Q: The target is a PIN domain ribonuclease of the VapC toxin family, from Phreatobacter, possibly one domain of the protein: MDAIDTNILVRIIIRDDEDMYRRAAAALSQGPVLVPTTVLLEAEWVLRGRYGLDRDAIADSLTAFLGLPQVETQTPDAIHSALKLMRAGIDFADALHLSTAAPARRFVTLDVPLARRAQRLATPTPVSLA

The starting binder is an antibody Fv, numbered sequentially along each chain: VH: EVQLQESGPSLVKPSQTLSLTCSVTGVLVKDHKWNWIRKFPGNKFEYMGYILPIGYTVYNPSLKSRISFTRDTSKNQFYLKLNSVTTEDTATYYCAIGTLVIWGAGTTVTVSS VL: DVVMTQSPVSLPVSLGDQASISCRSSQSLDDPLMEISVHWFLQKPGQSPKLLIYKVSNRASGVPDRFSGSGSGTDFTFKISRVEAEDLGVYFCFQGNKFPYTFGGGTKLEIK

In silico complex, binder last:
Amino acid sequence: MDAIDTNILVRIIIRDDEDMYRRAAAALSQGPVLVPTTVLLEAEWVLRGRYGLDRDAIADSLTAFLGLPQVETQTPDAIHSALKLMRAGIDFADALHLSTAAPARRFVTLDVPLARRAQRLATPTPVSLA
Amino acid sequence: EVQLQESGPSLVKPSQTLSLTCSVTGVLVKDHKWNWIRKFPGNKFEYMGYILPIGYTVYNPSLKSRISFTRDTSKNQFYLKLNSVTTEDTATYYCAIGTLVIWGAGTTVTVSS
Amino acid sequence: DVVMTQSPVSLPVSLGDQASISCRSSQSLDDPLMEISVHWFLQKPGQSPKLLIYKVSNRASGVPDRFSGSGSGTDFTFKISRVEAEDLGVYFCFQGNKFPYTFGGGTKLEIK
């Protein structure tokens, strides 16, 4: 099983460069592929900053890509939780942190706005302001 | 061979909605990223936004909520609507594919009373 | 928004001369993950823009090798090694790195 990088993922979602799209699609057609969690984080940043997608468009695009039958992730339940938190207004990086911290007793932060929003949303890991 | 052709009114009154069509041959509209660009008098281009292959739209913030794009995959066309136009919207409007590889011929729209 | 400042505004040349056009972005377009998407277009009167150079330095299909591009960071250059009559018109740079995407103000290449 191969792992794929951010560029492959973004080329499939955007299809702005046909040659790069065909090469990315060929990589996906050869069997199951793994999307590392850090690639999802990078992809959100690229889609937001470089391509101007808003929160819902990014969440839906990542969900659609991850729904492809050959695409696997390291922690599918955590990623599903992170996308749900993102749609609810939490930045994706923070949503991933909170969702991949689920075995921890609590998530400690200096970020007051994050702590307030996470508490109102009943996140999977309790959030404490340091 | 990919070809794009813009069509719509050449004259629109202020406060009305400008509606333009891009007709596509050679590829399927559902499979590609599609762009709208306009050129003002004086050689000033503005990138207006695009439609993704999955159908989501992305708009230049300068156009705020005045603009919308749609597509009709059965007619192989995509569309621009620009609400509440003023004389400052007078421009030549272009559609383009992907990374602006191929452009339509352009259609000039004048906004005047 | 990224401002693309293009110079000169007008470039008078004799046929056979080298021509050089500069485009400067208001912020770096370097990207550790994705390529730089600076493109160069030529628009002749009554025609739509034609892509000449894409992603800084790649010639579009059918574009002669007298056309070239280079650059990184904030500084991008387009060159014609030997100007021919068919090259006259207005040249535009474009950045596709940071949404909303933006164009330079244009450079008119014209005969002295």
């Amino acid at each position: 099983m191969d792992a794929i990088d951010t560029n492959i993922l973004v080329r499939i979602i955007i299809r702005d460069d046909e040659d790069m799209y065909r090469r990315a699609a060929a990589a996906l057609s050869q069997g199951p592929v793994l999307v590392p969690t850090t690639v999802l984080l990078e992809a959100e940043w690229v889609l937001r900053g470089r391509y101007g997608l808003d929160r819902d468009a990014i969440a839906d695009s990542l969900t659609a890509f991850l729904g492809l039958p050959q695409v696997e992730t390291q922690t599918p339940d955590a990623i599903h939780s992170a996308l749900k938190l993102m749609r609810a207004g939490i930045d994706f990086a923070d949503a991933l942190h909170l969702s991949t911290a689920a075995p921890a007793r609590r998530f400690v932060t200096l970020d007051v706005p994050l702590a307030r929003r996470a508490q109102r949303l009943a996140t999977p890991t309790p959030v404490s302001l340091a | 061979e990919v070809q794009l052709q813009e069509s719509g009114p050449s004259l629109v009154k202020p406060s009305q909605t400008l509606s333009l069509t891009c007709s596509v041959t050679g590829v399927l509209v559902k499979d590609h990223k599609w762009n709208w660009i306009r050129k003002f008098p004086g050689n000033k281009f503005e990138y207006m936004g695009y439609i993704l292959p999955i159908g989501y739209t992305v708009y230049n913030p300068s156009l705020k909520s005045r603009i919308s794009f749609t597509r009709d995959t059965s007619k192989n066309q995509f569309y621009l609507k620009l609400n509440s136009v003023t004389t400052e919207d007078t421009a030549t409007y272009y559609c383009a594919i992907g990374t602006l590889v191929i452009w339509g011929a352009g259609t000039t729209v004048t906004v005047s009373s | 928004d990224v401002v693309m400042t293009q110079s000169p505004v007008s470039l008078p040349v004799s046929l056979g001369d080298q021509a050089s056009i500069s485009c400067r972005s208001s912020q770096s377009l370097d990207d550790p993950l994705m390529e730089i998407s600076v493109h160069w277009f030529l628009q002749k009167p009554g025609q739509s823009p034609k892509l000449l150079i894409y992603k800084v330095s790649n010639r579009a299909s059918g574009v002669p090798d007298r056309f070239s591009g280079s650059g990184s960071g904030t500084d991008f250059t387009f060159k014609i090694s030997r100007v021919e009559a068919e090259d006259l018109g207005v040249y535009f740079c474009f950045q596709g790195n940071k949404f909303p995407y933006t164009f330079g103000g244009g450079t008119k290449l014209e005969i002295k």

Where does it sit?

A: On target helices bearing Asn7, Arg11, Ile14, Arg50, Tyr51 and Asp60, and on loops spanning Arg15 to Asp17 and Gly52 to Asp54. Every structure and binding effect here is predicted by computation, not measured. Binder residues carry VH or VL; unprefixed residues are the target's.

Q: What does VH p.Thr99His do in CDR-H3?

A: This mutant ranks better and becomes the incumbent. Histidine keeps threonine's backbone hydrogen bond and contact with Asp16, and also reaches Asp17. Its larger polar ring probably covers this acidic loop more fully.

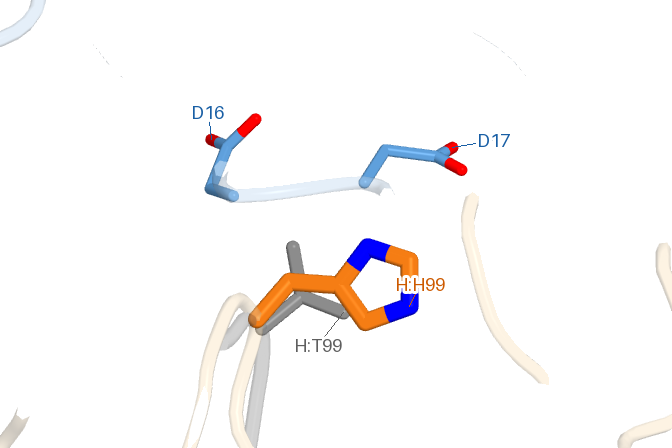
VH p.Thr99His beside Asp16 and Asp17, with old side chains gray, new ones orange and target residues blue. Throughout, dashed lines are the polar contacts of just the one model drawn; the description keeps to bonds found in a majority of the models.

Q: And VL p.Asn97His in CDR-L3?

A: It ranks about level, so the incumbent stays. Asparagine only grazes Arg50, and histidine grazes Gly49 too, while VL Ser37 loses its hydrogen bond to Arg50.

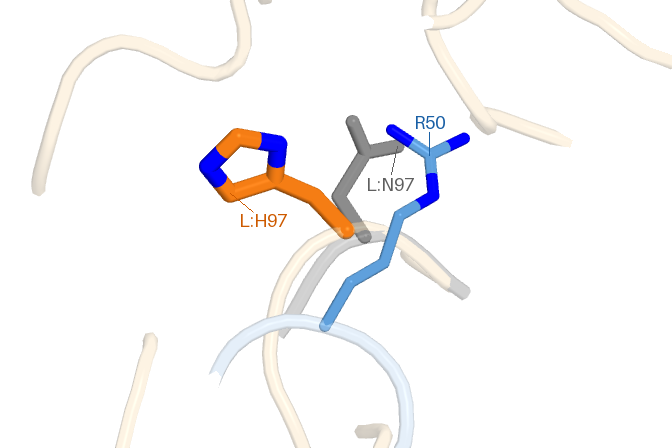
VL p.Asn97His with Arg50.

Q: What about VL p.Lys98Tyr with VL p.Phe99Glu?

A: The calculation strongly disfavors the pair, which is dropped. In the incumbent, VL Lys98 brushes Gly49 and Arg50, and VL Phe99 rests against Tyr51 and Gly52. The mutant cannot be placed reliably. Putting a charge on that uncharged patch may be costly, but either mutation could be responsible.

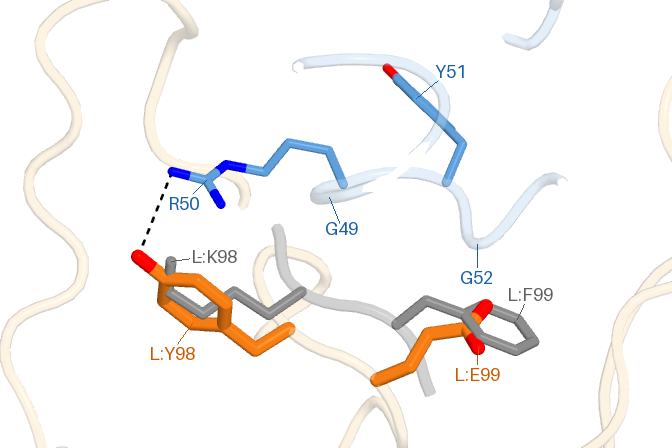
VL p.Lys98Tyr and VL p.Phe99Glu with Gly49, Arg50, Tyr51 and Gly52.

Q: How does VH p.Pro53Arg, in CDR-H2, fare with VL p.Gly96Leu?

A: Predicted binding is essentially unchanged, and neither is kept. Proline lies against Ile14, whereas arginine hydrogen-bonds to Tyr21 and the Ile12 backbone. It also brings its positive charge against Arg15, perhaps cancelling those gains. VL position 96 only skims Arg50 either way.

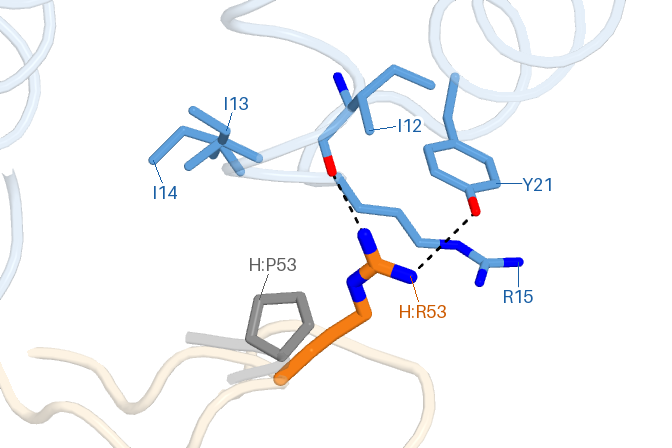
VH p.Pro53Arg with Ile12, Ile13, Ile14, Arg15 and Tyr21.

Q: And VH p.Tyr50Ser with VL p.Phe99Val?

A: The ranking hardly moves, leaving the incumbent in place. Serine gives up tyrosine's hydrogen bond to the Tyr51 backbone, and VH Leu52 slips off Ile14. Valine still covers Tyr51 and Gly52. Neither aromatic ring appears essential here.

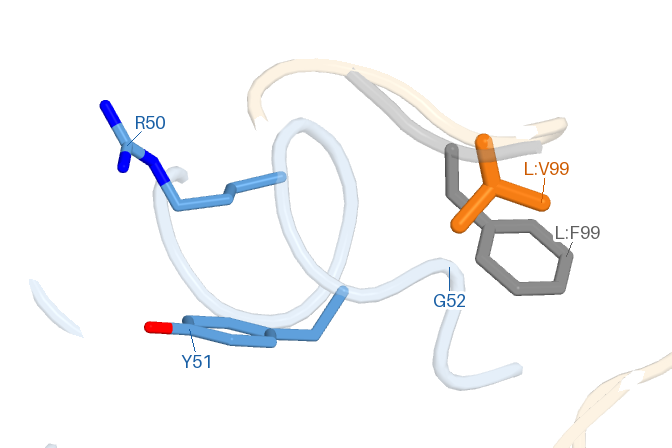
VL p.Phe99Val with Arg50, Tyr51 and Gly52.

Q: What comes of VH p.Leu52Ile with VL p.Tyr101Phe?

A: Predicted binding is stronger, and both join the incumbent. Isoleucine retains leucine's contact with Ile14 but leaves Leu53. Phenylalanine lacks the hydroxyl that bonded to the Arg50 backbone, and VL Phe99 now bonds there through its own backbone. VH Lys33 meets Ile14 as VH Pro53 leaves it, and VH Tyr50 meets Leu53. The interface seems to settle differently, though neither mutation can be credited alone.

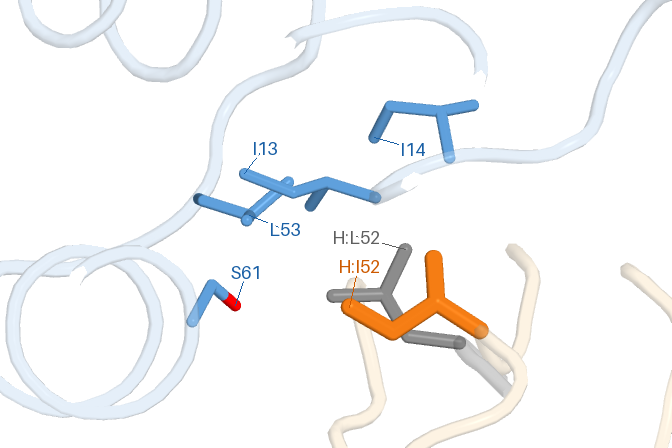
VH p.Leu52Ile with Ile13, Ile14, Leu53 and Ser61.

Q: What about VH p.Ile54Leu with VL p.Asp31Thr, in CDR-L1?

A: They rank much like the incumbent, which stays. Leucine adds Ala64 to the existing Ser61 contact, while threonine forfeits aspartate's salt bridge to Arg50 and VH Tyr56 leaves Asp56. Gains and losses may balance, or all may be minor.

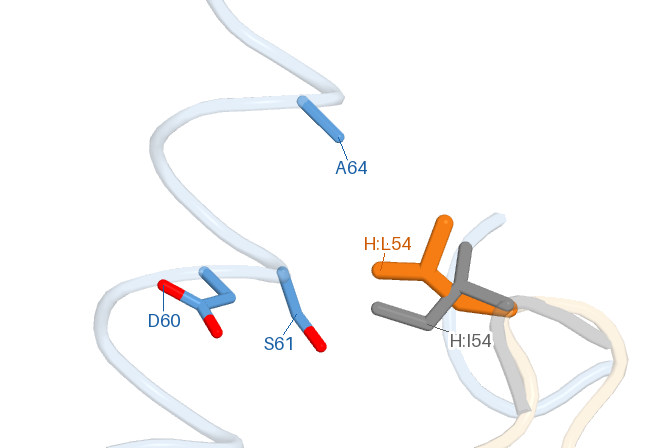
VH p.Ile54Leu with Asp60, Ser61 and Ala64.

Q: And VH p.Val58Ile?

A: The calculation is indifferent, so valine remains. Both side chains lie against Gly52 and Leu53. The extra carbon finds no new partner, and VH Tyr50 loses touch with Leu53.

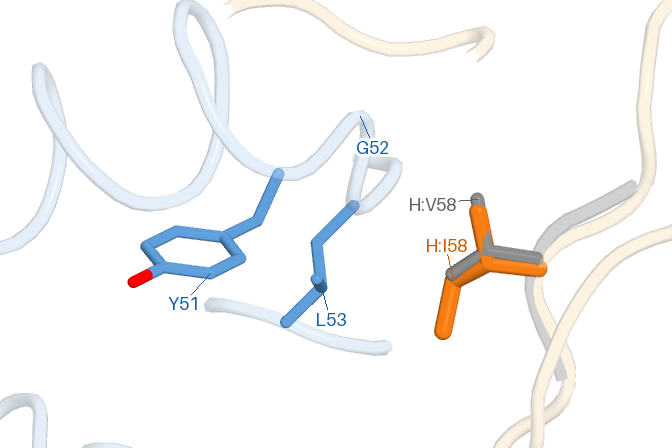
VH p.Val58Ile with Tyr51, Gly52 and Leu53.

Q: What does VL p.Phe99Ala do?

A: It is predicted to bind about as well, and is not adopted. Alanine loses the contacts with Tyr51 and Gly52 but preserves the backbone hydrogen bond to Arg50, suggesting that the ring contributes little.

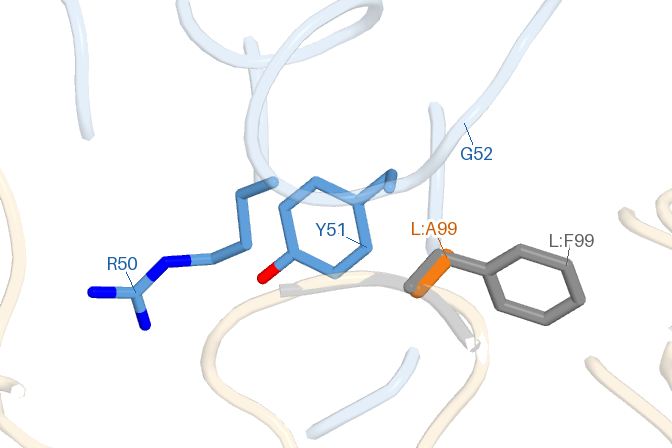
VL p.Phe99Ala with Arg50, Tyr51 and Gly52.

Q: And VH p.Tyr50Arg?

A: This mutant ranks far worse and is discarded. Tyrosine bonds to the Tyr51 backbone and nestles against Tyr51 and Leu53; with arginine, no dependable arrangement emerges. Since serine is tolerated in its paired mutant, the likelier problem is a long, charged side chain among largely nonpolar neighbors.

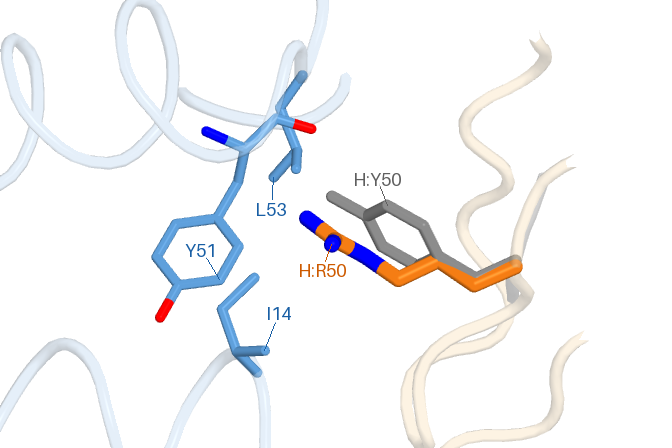
VH p.Tyr50Arg laid onto the incumbent's pose, with Ile14, Tyr51 and Leu53.

Q: How about VH p.Tyr56Glu?

A: Predicted binding is far weaker, so tyrosine stays. Its ring lies along Asp56, Ala57 and Asp60, and it hydrogen-bonds to Asp60. The mutant's position is uncertain, but those aspartates would plausibly repel glutamate.

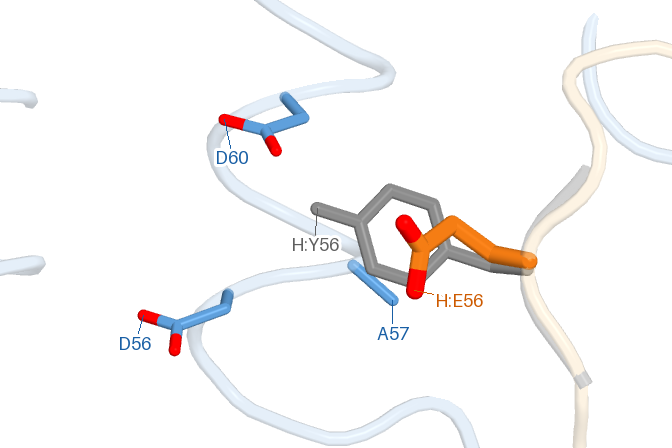
VH p.Tyr56Glu laid onto the incumbent's pose, with Asp56, Ala57 and Asp60.

Q: What happens with VL p.Glu35Trp and VL p.Phe101Asn?

A: The pair is disfavored by the calculation and set aside. Tryptophan keeps glutamate's backbone bond to Arg50 and reaches Asn7 and Met20, while asparagine loses phenylalanine's light touch on Arg50 and Tyr51. Elsewhere, VH Lys33 leaves Ile14, VH Tyr50 leaves Leu53 and VL Leu33 leaves Val46. Added bulk or the missing ring may unsettle the fit.

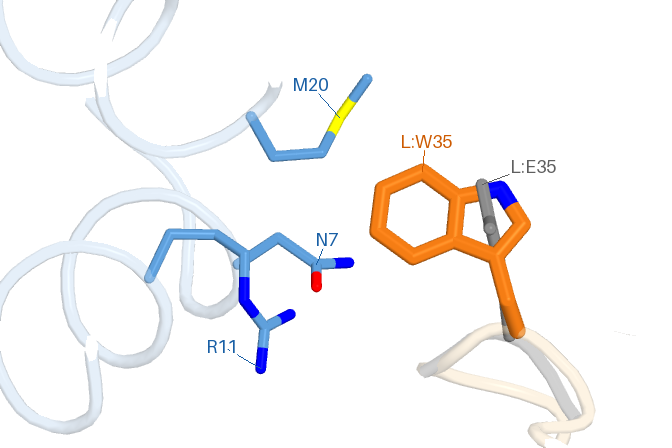
VL p.Glu35Trp with Asn7, Arg11 and Met20.

Q: And VH p.Tyr56Arg with VL p.Glu35Gly?

A: This mutant is predicted to bind better and takes over as incumbent. Arginine keeps tyrosine's neighbors and forms salt bridges with Asp54 and Asp60. Glycine retains the backbone bond to Arg50 and may let CDR-L1 resettle: VL Leu33 trades Trp45 and Val46 for Thr6, and the backbones of VL Leu33 and VL Met34 bond to Asn7 and Arg11, respectively. VH Tyr50 loses Leu53. Charge matching fits glutamate's poor showing at VH position 56, but the gain belongs to the pair.

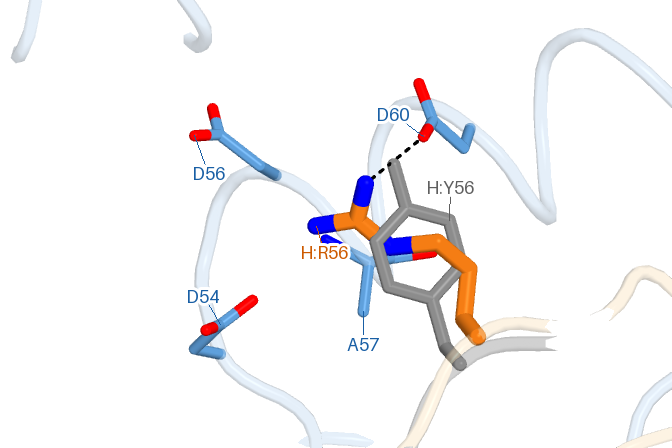
VH p.Tyr56Arg with Asp54, Asp56, Ala57 and Asp60.

Q: What about VH p.Tyr50Gln with VL p.Asn97Phe?

A: They rank worse, and the incumbent holds. Glutamine preserves the bond to the Tyr51 backbone, and phenylalanine, like asparagine, merely grazes Arg50. VH Lys33 and VH Ile52 lose Ile14, the latter moving to Leu53, while VH Pro53 shifts from Arg15 to Ile14. That reshuffling may be the cost, with neither mutation singled out.

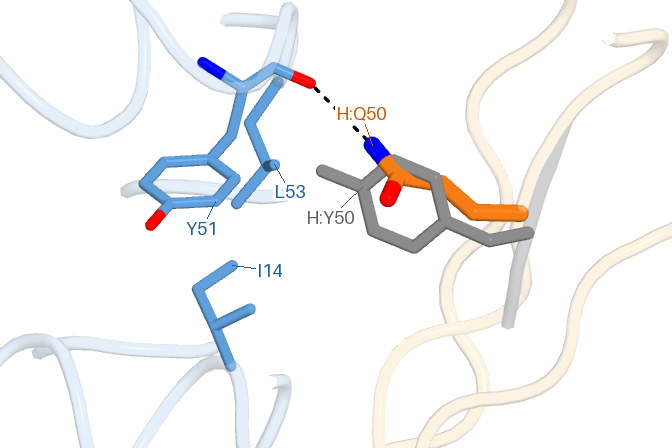
VH p.Tyr50Gln with Ile14, Tyr51 and Leu53.

Q: And VL p.Asn97Thr with VL p.Phe99Asp?

A: Predicted binding is weaker, so neither carries forward. The contacts do not explain it: threonine still skims Arg50, and aspartate keeps the Arg50 backbone bond and contacts with Tyr51 and Gly52. Both mutants with an acid at VL position 99 fare poorly, unlike those with valine or alanine, though each carries another mutation.

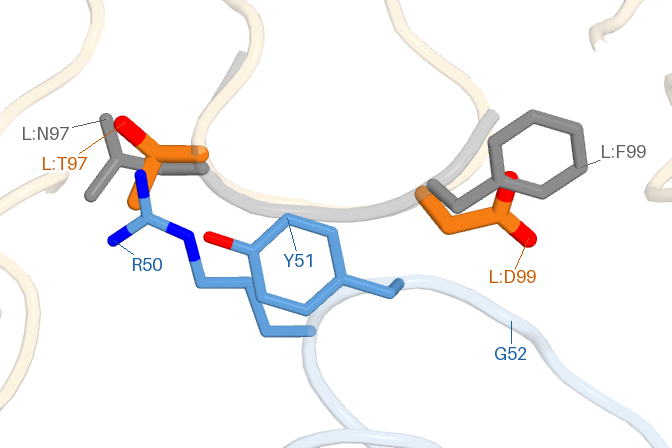
VL p.Asn97Thr and VL p.Phe99Asp with Arg50, Tyr51 and Gly52.

Q: Which design is best overall?

A: The incumbent, which ranks far better than the start and has a confidently predicted interface. It carries VH p.Leu52Ile, VH p.Tyr56Arg, VH p.Thr99His, VL p.Glu35Gly and VL p.Tyr101Phe: VH: EVQLQESGPSLVKPSQTLSLTCSVTGVLVKDHKWNWIRKFPGNKFEYMGYIIPIGRTVYNPSLKSRISFTRDTSKNQFYLKLNSVTTEDTATYYCAIGHLVIWGAGTTVTVSS VL: DVVMTQSPVSLPVSLGDQASISCRSSQSLDDPLMGISVHWFLQKPGQSPKLLIYKVSNRASGVPDRFSGSGSGTDFTFKISRVEAEDLGVYFCFQGNKFPFTFGGGTKLEIK

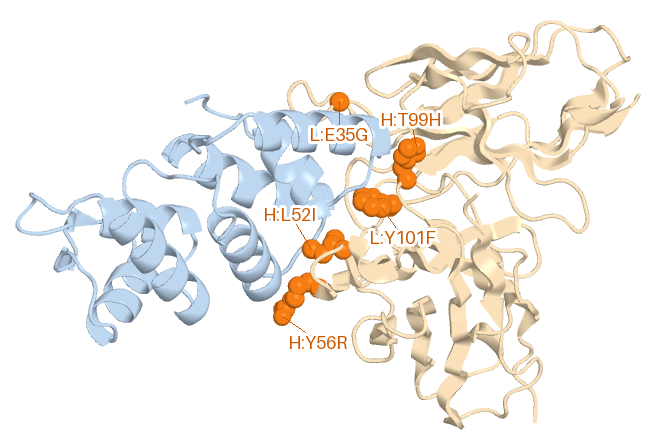
The final complex, with the target pale blue, the binder pale orange and side chains that differ from the start as orange spheres.

Q: What does this target want from a binder?

A: The predictions favor histidine at VH position 99, against Asp16 and Asp17. Within paired mutants, they favor arginine at VH position 56 for Asp54 and Asp60, nonpolar isoleucine at VH position 52 for Ile14, glycine at VL position 35 and phenylalanine at VL position 101.

Arg50 is the modelled hub, held by VL Asp31, VL Ser37 and the backbones of VL Gly35 and VL Phe99. Nonpolar VL Met34 lies against Val10 and Val46, and VH Tyr50 bonds to the Tyr51 backbone. Smaller nonpolar residues are tolerated at VL position 99, while modest extra bulk at VH position 58 brings no predicted gain.

The calculation argues most clearly against glutamate at VH position 56 and arginine at VH position 50, and more tentatively against acids at VL position 99.